# Reading a Designed Interface on an MqsA-Family Antitoxin

There is only one tryptophan in the whole target chain, and it sits in a strand at the edge of the site studied here. Around it lie a cysteine-bearing loop, the neighboring strands and a helix lined with isoleucine, valine and asparagine. The target is an MqsA-family antitoxin from Pseudomonas, the half of a bacterial toxin-antitoxin pair that keeps its partner toxin in check.

Target sequence: MSSVEKCPCCGAKEAWTKFSEETQEFGPTSSHFSVDDLSGGRCLKCGEELFSPESNKKIVTAINDANRKKNADFVKNVRKNKIGITQGEAVKYLSGGGHNAFSRYENAEVSIPKPLLILMHVLDKEPHLYEEIKKMRVRA

The binder is a minibinder of 67 residues. Its N-terminal loop runs along the target's strands, its helix 3 faces the target's helix, and its C-terminal end reaches the cysteine-bearing loop.

Starting binder sequence: QEPYAFKSKESLIRLLKRFIKKASEEEAEFARKLIEKIKKMDDQEFMEFQEKEGFADLIYGIMIFLN

Modelled complex:
Amino acid sequence: MSSVEKCPCCGAKEAWTKFSEETQEFGPTSSHFSVDDLSGGRCLKCGEELFSPESNKKIVTAINDANRKKNADFVKNVRKNKIGITQGEAVKYLSGGGHNAFSRYENAEVSIPKPLLILMHVLDKEPHLYEEIKKMRVRA
Amino acid sequence: QEPYAFKSKESLIRLLKRFIKKASEEEAEFARKLIEKIKKMDDQEFMEFQEKEGFADLIYGIMIFLN
Repeated sequence: MSSVEKCPCCGAKEAWTKFSEETQEFGPTSSHFSVDDLSGGRCLKCGEELFSPESNKKIVTAINDANRKKNADFVKNVRKNKIGITQGEAVKYLSGGGHNAFSRYENAEVSIPKPLLILMHVLDKEPHLYEEIKKMRVRA
Repeated sequence: QEPYAFKSKESLIRLLKRFIKKASEEEAEFARKLIEKIKKMDDQEFMEFQEKEGFADLIYGIMIFLN
């Protein structure tokens, strides 16, 4: 028995098809990631695609995880290869916080605070500024 | 019916623009402000926005009105 539904977006009759157990790719071209077991509906006429609420939650979680991993890799590269400092030095002069804060960022265990991420983007382009930053904190 | 989430900002914006054409001026102004808010979101913010309480009811009402 087939179900024929009206598209909730454009109103086209017999156009709304439901899907389940679908895998889709997300993320920018350079770092796609897949999310499995998605469900929702798709219109054969207007092409609009909607996800079930449970699928949307999966996608949000996956986006959050992918962003955290990407930022972790970026920060590790800047610290290690652009500046050339230890995680301890990065805590002391850049992030503050507990002694393992940078380790947790670089292992994607927690999200990197936006101000720190911005600073690391600046240091990626201008790594020599790290020495100026060290001088500032000596006088704090 | 199950509340759905839009895959893209553009899909929801298209629906809201259709609503503006048929809605009262008060409703149309609300929808125009919502479009501007959505345009400022990145993908993560947009997907999270659709999980907020009241969103599903709002969209369902618009879809019923239009279709």

Structures and outcomes alike are computed, not measured, and any predicted effect on binding may be mistaken. Each round tests one or two replacements in the reference, meaning the best design so far. A replacement joins the reference only if the round is predicted to improve binding.

## Helix 3, the N-terminal loop and the C-terminal end

Is E51Y, in the binder's helix 3, expected to enhance or reduce affinity? It is expected to reduce it, and by a large margin, so Glu51 stays. In the reference, Glu51 hydrogen-bonds to the target's Asn56 and to the backbone of its Lys57, and also rests against Lys57. The model finds no reliable placement for Tyr51. A likely reason is lost charge: tyrosine is neutral, so it cannot offer the target's lysine an opposite charge.

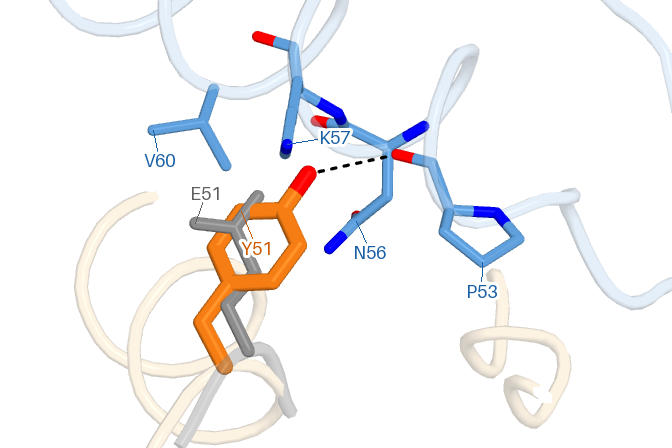
Close-up of E51Y, with the old side chain in gray, the new one in orange and the target's Pro53, Asn56, Lys57 and Val60 in blue. Here and below, any dashes link polar atoms that lie close in one sampled model; the discussion ignores those that don't recur across predictions.

Does K7Y, in the binder's N-terminal loop, improve complementarity with the target? No, predicted binding worsens greatly, and Lys7 is kept. Lys7 forms a salt bridge with the target's Glu49, hydrogen-bonds to Gln24, lies against Phe51 and pairs backbone to backbone with Glu49. Tyr7 has no dependable modelled position. Tyrosine cannot form that salt bridge, which probably accounts for part of the loss.

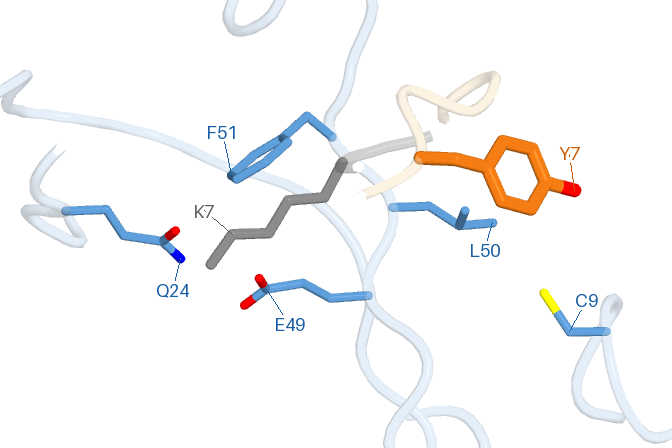
Close-up of K7Y beside the target's Cys9, Gln24, Glu49, Leu50 and Phe51.

What is the expected outcome of E48D, in the binder's helix 3, relative to the reference? Likely comparable, so the reference does not change. The binder's Glu48 lies against the target's Val60, and the shorter Asp48 only grazes it. Elsewhere, the binder's Tyr4 gives up its contacts with the target's Trp16, Gly40 and Leu50, while Pro3 picks up Gly40 and Leu50 and Gln1 reaches Pro53. The charge is the same and the contact was small, which may be why little changes.

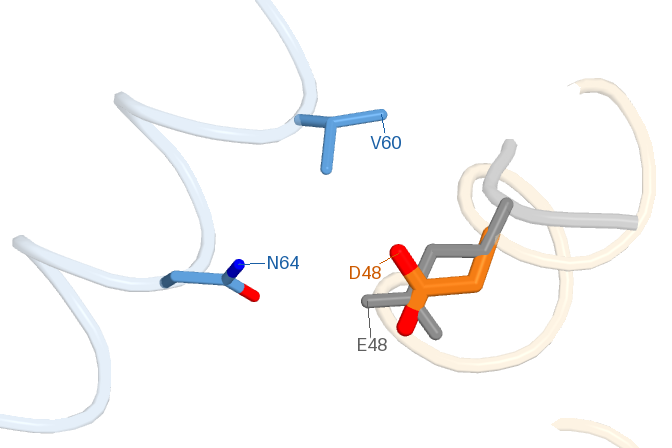
Close-up of E48D beside the target's Val60 and Asn64.

Is N67D, at the binder's C-terminal end, expected to enhance or reduce affinity? Neither, and Asn67 remains. Its side chain hydrogen-bonds to the backbone of the target's Pro8 and Gly11, and its own backbone bonds to Lys6. Asp67 exchanges these for a salt bridge with Lys6. One polar arrangement seems to stand in for another. Tyr4 again loses Trp16, Gly40 and Leu50 in the model, while the binder's Glu2 gains a salt bridge with the target's Lys18.

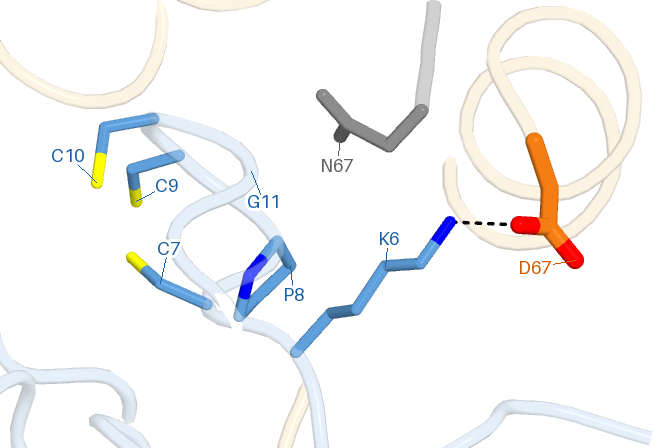
Close-up of N67D beside the target's Lys6, Cys7, Pro8, Cys9, Cys10 and Gly11.

## Where the N-terminal loop meets the target's helix

Does A5V, in the binder's N-terminal loop, improve complementarity with the target? Yes, predicted binding improves, and Val5 joins the reference. Ala5 pairs backbone to backbone with the target's Phe51 and touches Asn56. Val5 keeps both and adds Pro53. The slightly larger nonpolar side chain probably covers more of the surface, even though Tyr4 loses its contact with Phe51.

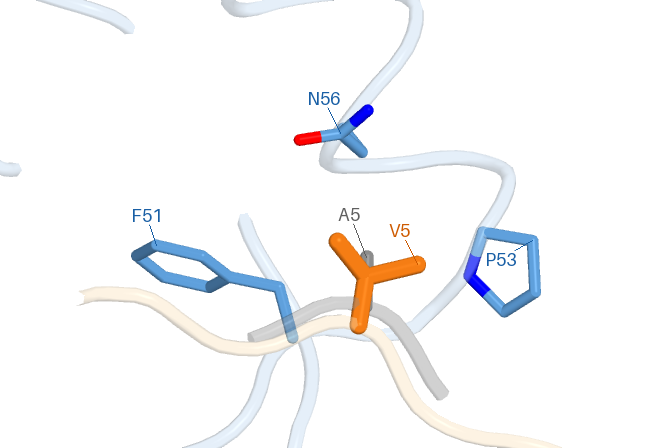
Close-up of A5V beside the target's Phe51, Pro53 and Asn56.

What is the expected outcome of M47F, in the binder's helix 3, relative to the reference? Likely improved, so Phe47 is carried forward. Met47 lies against the target's Phe51 and Ile59, and its backbone hydrogen-bonds to Asn56. Phe47 keeps that bond and reaches Phe26, Asn56, Ile59 and Ile63. A broad aromatic ring seems well suited to this largely nonpolar patch.

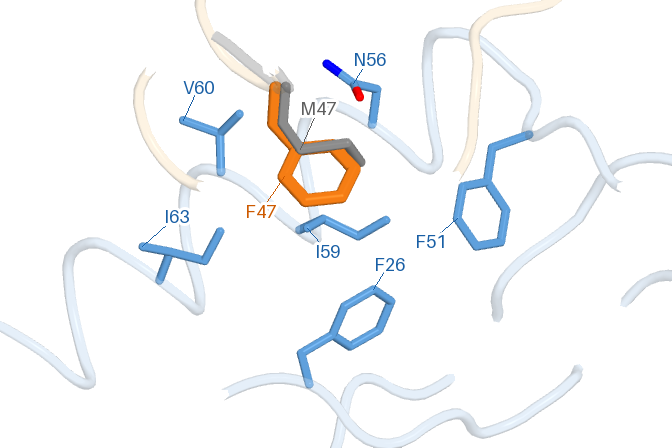
Close-up of M47F beside the target's Phe26, Phe51, Asn56, Ile59, Val60 and Ile63.

Are P3K, in the binder's N-terminal loop, and Q44L, in its helix 3, together expected to enhance or reduce affinity? The pair is expected to enhance it, and both replacements are carried forward. Gln44 touches the target's Ile63 and hydrogen-bonds to Asn64 and Asn67. Leu44 gives up those bonds but lies against Ile63 and Asn64. At position 3, proline's contact with the target's Pro53 fades to a light touch from lysine. The binder's Gln50 also gains a hydrogen bond to Asn56. Leucine's nonpolar match to Ile63 may help, but this round cannot say which replacement matters.

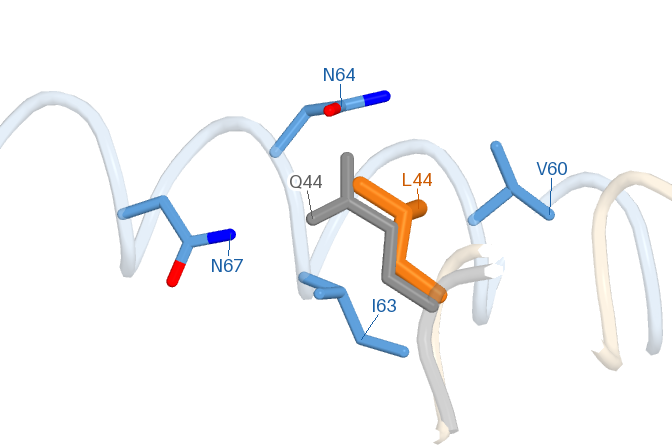
Close-up of Q44L beside the target's Val60, Ile63, Asn64 and Asn67.

Does V5W, in the binder's N-terminal loop, improve complementarity with the target? No, predicted binding worsens greatly, and Val5 stays. Trp5 keeps the backbone pairing with the target's Phe51 and touches Pro53 and Asn56, but no longer lies against Phe51. Nearby, the binder's Phe47 and Gln50 lose their contacts with Asn56, and Glu51 exchanges Val60 for a hydrogen bond to Asn56. Tryptophan is far bulkier than valine and may be disturbing these neighbors.

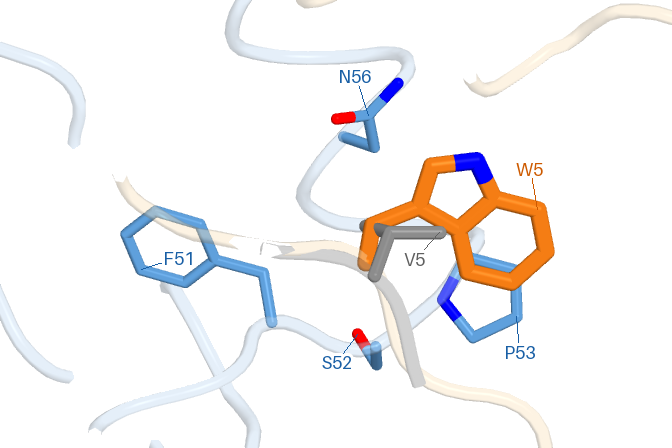
Close-up of V5W beside the target's Phe51, Ser52, Pro53 and Asn56.

What is the expected outcome of F47D, in the binder's helix 3, relative to the reference? Likely impaired, and severely, so Phe47 remains. It lies against the target's Asn56, Ile59 and Ile63, while its backbone bonds to Asn56. The model cannot place Asp47 with any assurance. A small charged side chain is a poor match for two isoleucines, which probably explains the drop.

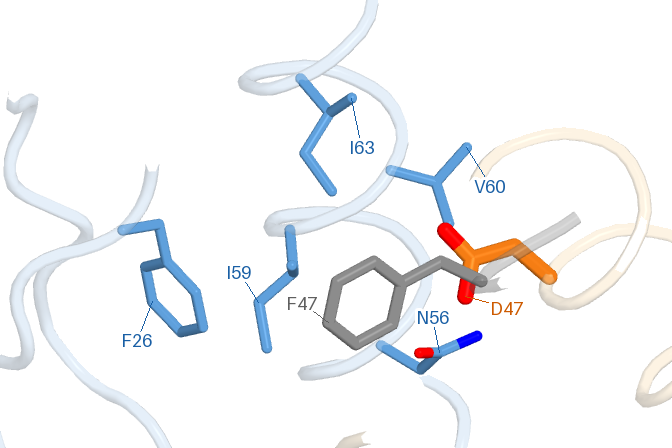
Close-up of F47D beside the target's Phe26, Asn56, Ile59, Val60 and Ile63.

Is Q50S, in the binder's helix 3, expected to enhance or reduce affinity? It is expected to reduce it strongly, and Gln50 is retained. Gln50 hydrogen-bonds to the target's Asn56, whereas Ser50 hardly reaches it. Serine is polar too, but probably too short. Small shifts follow elsewhere: the binder's Leu44 gains the target's Val60, and Val5 loses Phe51.

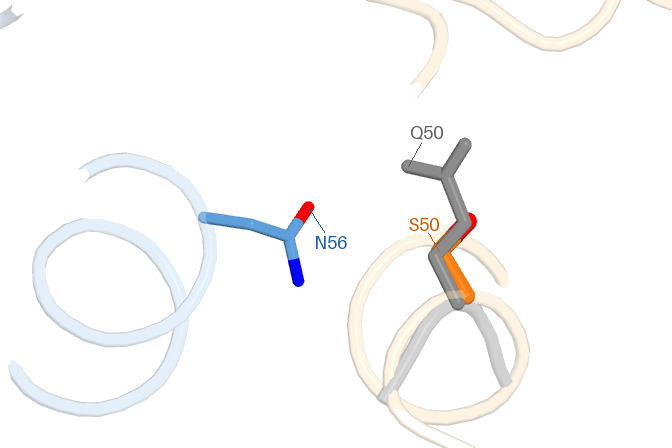
Close-up of Q50S beside the target's Asn56.

## The tryptophan edge and the cysteine-bearing loop

Does Y4I, in the binder's N-terminal loop, improve complementarity with the target? No, predicted binding worsens greatly, and Tyr4 stays. Tyr4 lies against the target's Pro8, Trp16, Gly40 and Leu50, and hydrogen-bonds to Trp16. Ile4 keeps only Leu50. Isoleucine has neither an aromatic ring nor a polar group, so it probably cannot replace what tyrosine does beside Trp16. The binder's Gln50 also loses its bond to Asn56.

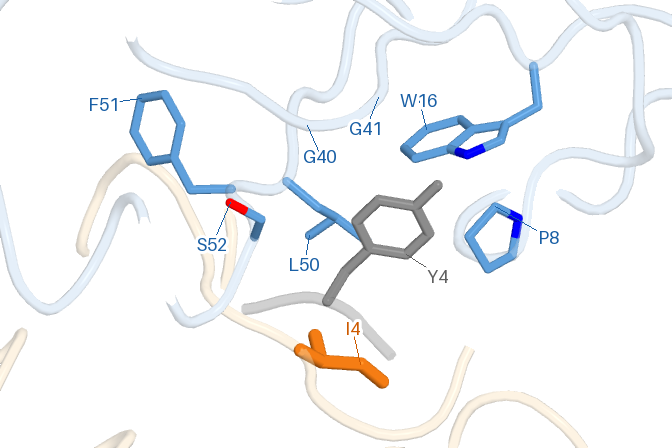
Close-up of Y4I beside the target's Pro8, Trp16, Gly40, Gly41, Leu50, Phe51 and Ser52.

What is the expected outcome of R18Q, in the binder's helix 1, relative to the reference? Likely comparable, so Arg18 is left in place. Its side chain hydrogen-bonds to the backbone of the target's Cys9, while Gln18 holds no lasting contact with the target. That bond apparently contributes little to the prediction.

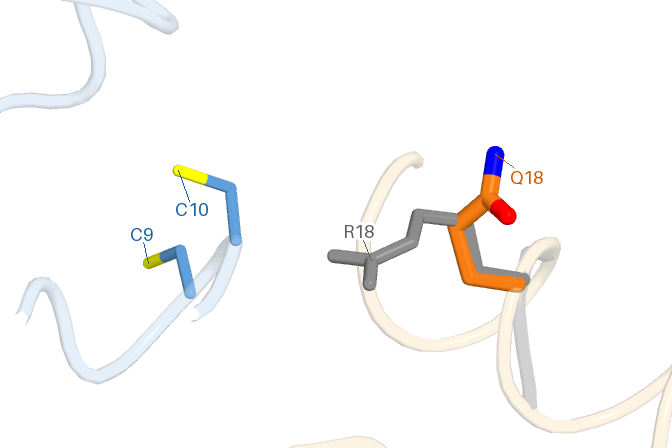
Close-up of R18Q beside the target's Cys9 and Cys10.

Are Y4M, in the N-terminal loop, and R14E, in helix 1, together expected to enhance or reduce affinity? The pair is expected to reduce it plainly, and neither is adopted. Met4 touches the target's Gly40, Leu50 and Phe51 but loses Pro8 and Trp16, along with the hydrogen bond to Trp16. Arg14 forms a salt bridge with the target's Glu48, and Glu14, now of like charge, makes no stable contact. Either loss could matter, and the round does not separate them.

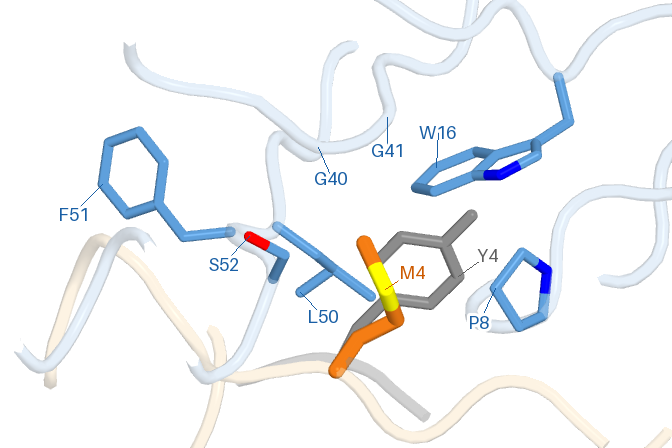
Close-up of Y4M beside the target's Pro8, Trp16, Gly40, Gly41, Leu50, Phe51 and Ser52.

Does Q50R, in the binder's helix 3, improve complementarity with the target? No, predicted binding worsens greatly, and Gln50 holds its place. Its hydrogen bond to the target's Asn56 has no trustworthy counterpart in the model of Arg50. Arginine is longer and charged, and may simply not suit a spot where a neutral side chain meets asparagine.

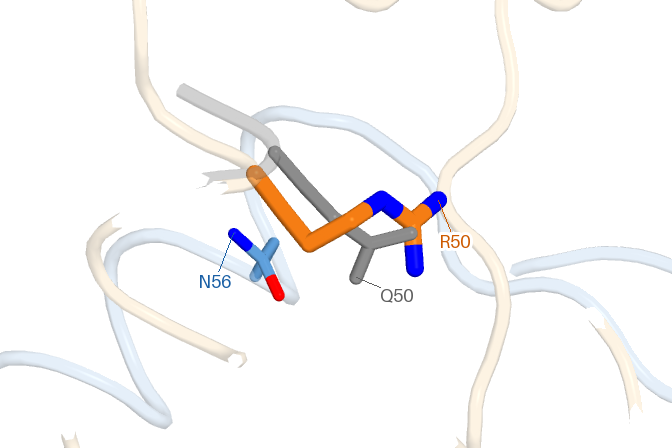
Close-up of Q50R beside the target's Asn56.

What is the expected outcome of K3L, in the binder's N-terminal loop, relative to the reference? Likely comparable, so Lys3 stays. Lys3 only skims the target's Pro53, and Leu3 only skims Phe51, Ser52 and Pro53. With so little contact either way, the side chain's character probably matters little.

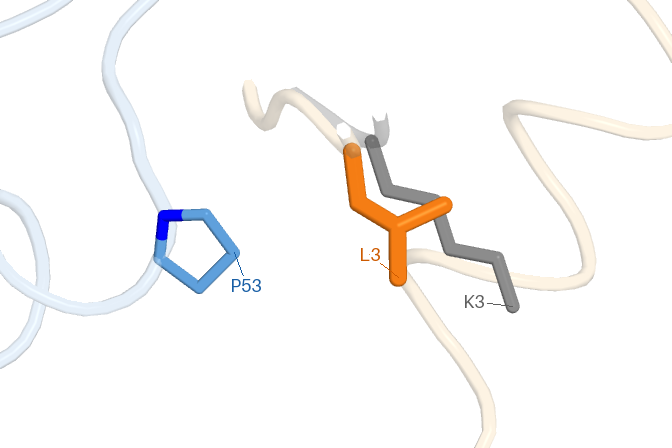
Close-up of K3L beside the target's Pro53.

Is R18L, in the binder's helix 1, expected to enhance or reduce affinity? Neither, and Arg18 is kept. Like glutamine at this position, leucine loses the bond to the backbone of the target's Cys9 and finds no steady partner. A polar and a nonpolar side chain give the same result, which suggests a tolerant position.

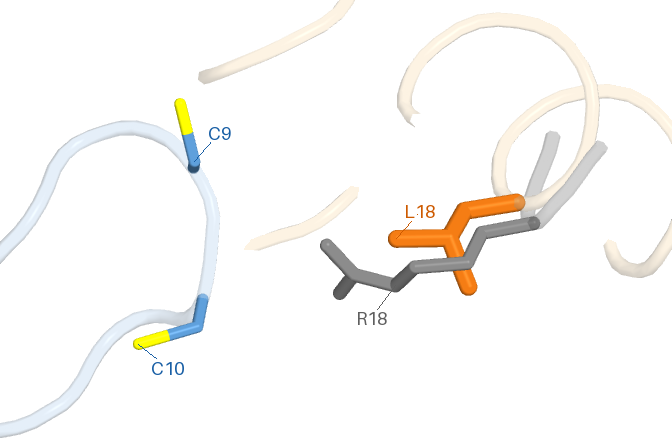
Close-up of R18L beside the target's Cys9 and Cys10.

## The charged strand and the helix groove

Do F6L and K7R, both in the binder's N-terminal loop, improve complementarity with the target? No, predicted binding is unchanged, and the reference stands. Leu6 lies against the target's Leu50, as Phe6 does. Arg7 keeps the hydrogen bond to Gln24 and the salt bridge with Glu49, and adds a contact with Phe26. Both replacements preserve the basic character of the original, nonpolar at one position and positive at the other, which fits the level result.

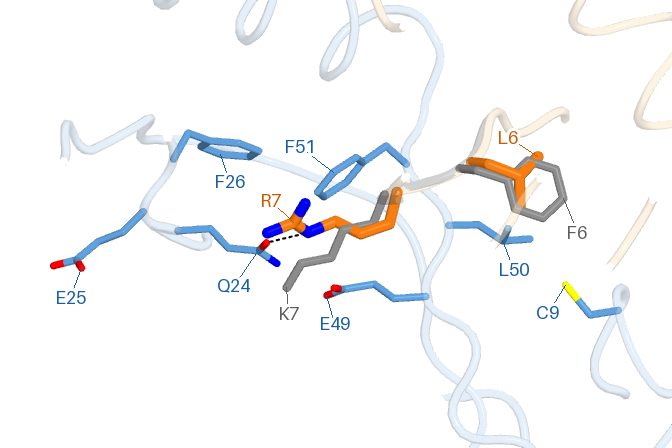
Close-up of K7R and F6L beside the target's Cys9, Gln24, Glu25, Phe26, Glu49, Leu50 and Phe51.

What is the expected outcome of K7R, in the N-terminal loop, and F47V, in helix 3, relative to the reference? Likely impaired, and severely, so neither is adopted. Val47 keeps the backbone bond to the target's Asn56 but touches only Val60, losing Ile59 and Ile63. Arg7 loses its partner Glu49 and bonds instead to Gln24 and the backbone of Glu25. Since K7R appears in the level round with F6L, the smaller valine is the likelier cause, though no round tests it alone.

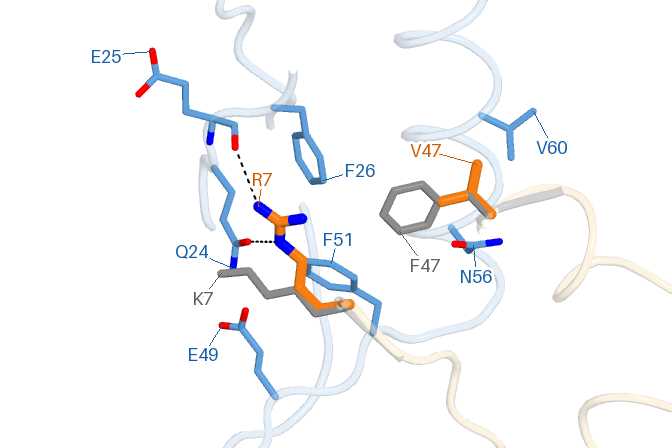
Close-up of K7R and F47V beside the target's Gln24, Glu25, Phe26, Glu49, Phe51, Asn56 and Val60.

## The whole interface

The overall best design is the starting binder with P3K, A5V, Q44L and M47F. It is predicted to bind far better than the starting design.

Final binder sequence: QEKYVFKSKESLIRLLKRFIKKASEEEAEFARKLIEKIKKMDDLEFFEFQEKEGFADLIYGIMIFLN

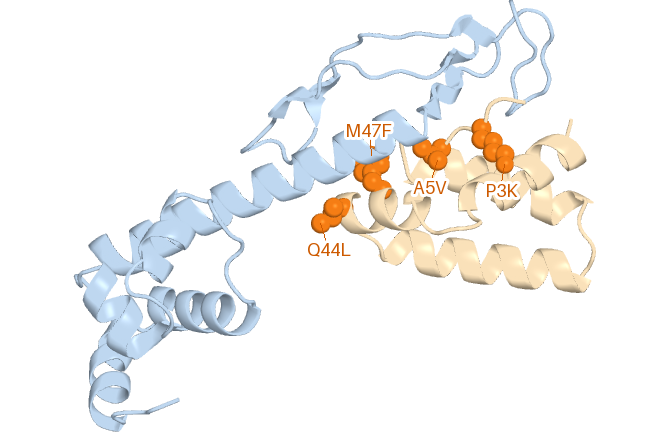
The whole final complex, with the target in pale blue, the binder in pale orange and the side chains that differ from the start as orange spheres.

## What this target wants from a binder

The predictions favor a binder that meets the target's helix with a nonpolar patch framed by well-chosen polar groups. At position 47, they favor phenylalanine against Ile59 and Ile63. Aspartate fares badly there, and valine does too, in a paired round. Position 5 favors a modest nonpolar side chain: valine is predicted to beat both alanine and the much larger tryptophan. Leucine at 44 looks suitable beside Ile63, but it arrived together with P3K, so its own share is unknown.

The polar positions look more exacting. Gln50 suits Asn56, with serine and arginine both predicted to be much worse. Glu51 is favored over tyrosine near Lys57. Position 7 wants a positive charge facing Glu49: lysine serves, arginine seems acceptable, and tyrosine does not.

Along the strands, Tyr4 is the favored partner for Trp16. Isoleucine is predicted to be much worse, and methionine is worse when paired with R14E. Some doubt remains, because Tyr4 shifts away from Trp16 in two rounds with level outcomes. Arg14 opposite Glu48 makes sense by charge, but is never tested alone.

Other positions appear forgiving. Position 18 accepts glutamine or leucine, position 3 accepts lysine or leucine, and aspartate is tolerated at 48 and at 67. What the predictions advise against is charge or lost bulk at 47, excess bulk at 5, and any swap at 7, 50 or 51 that discards the polar match.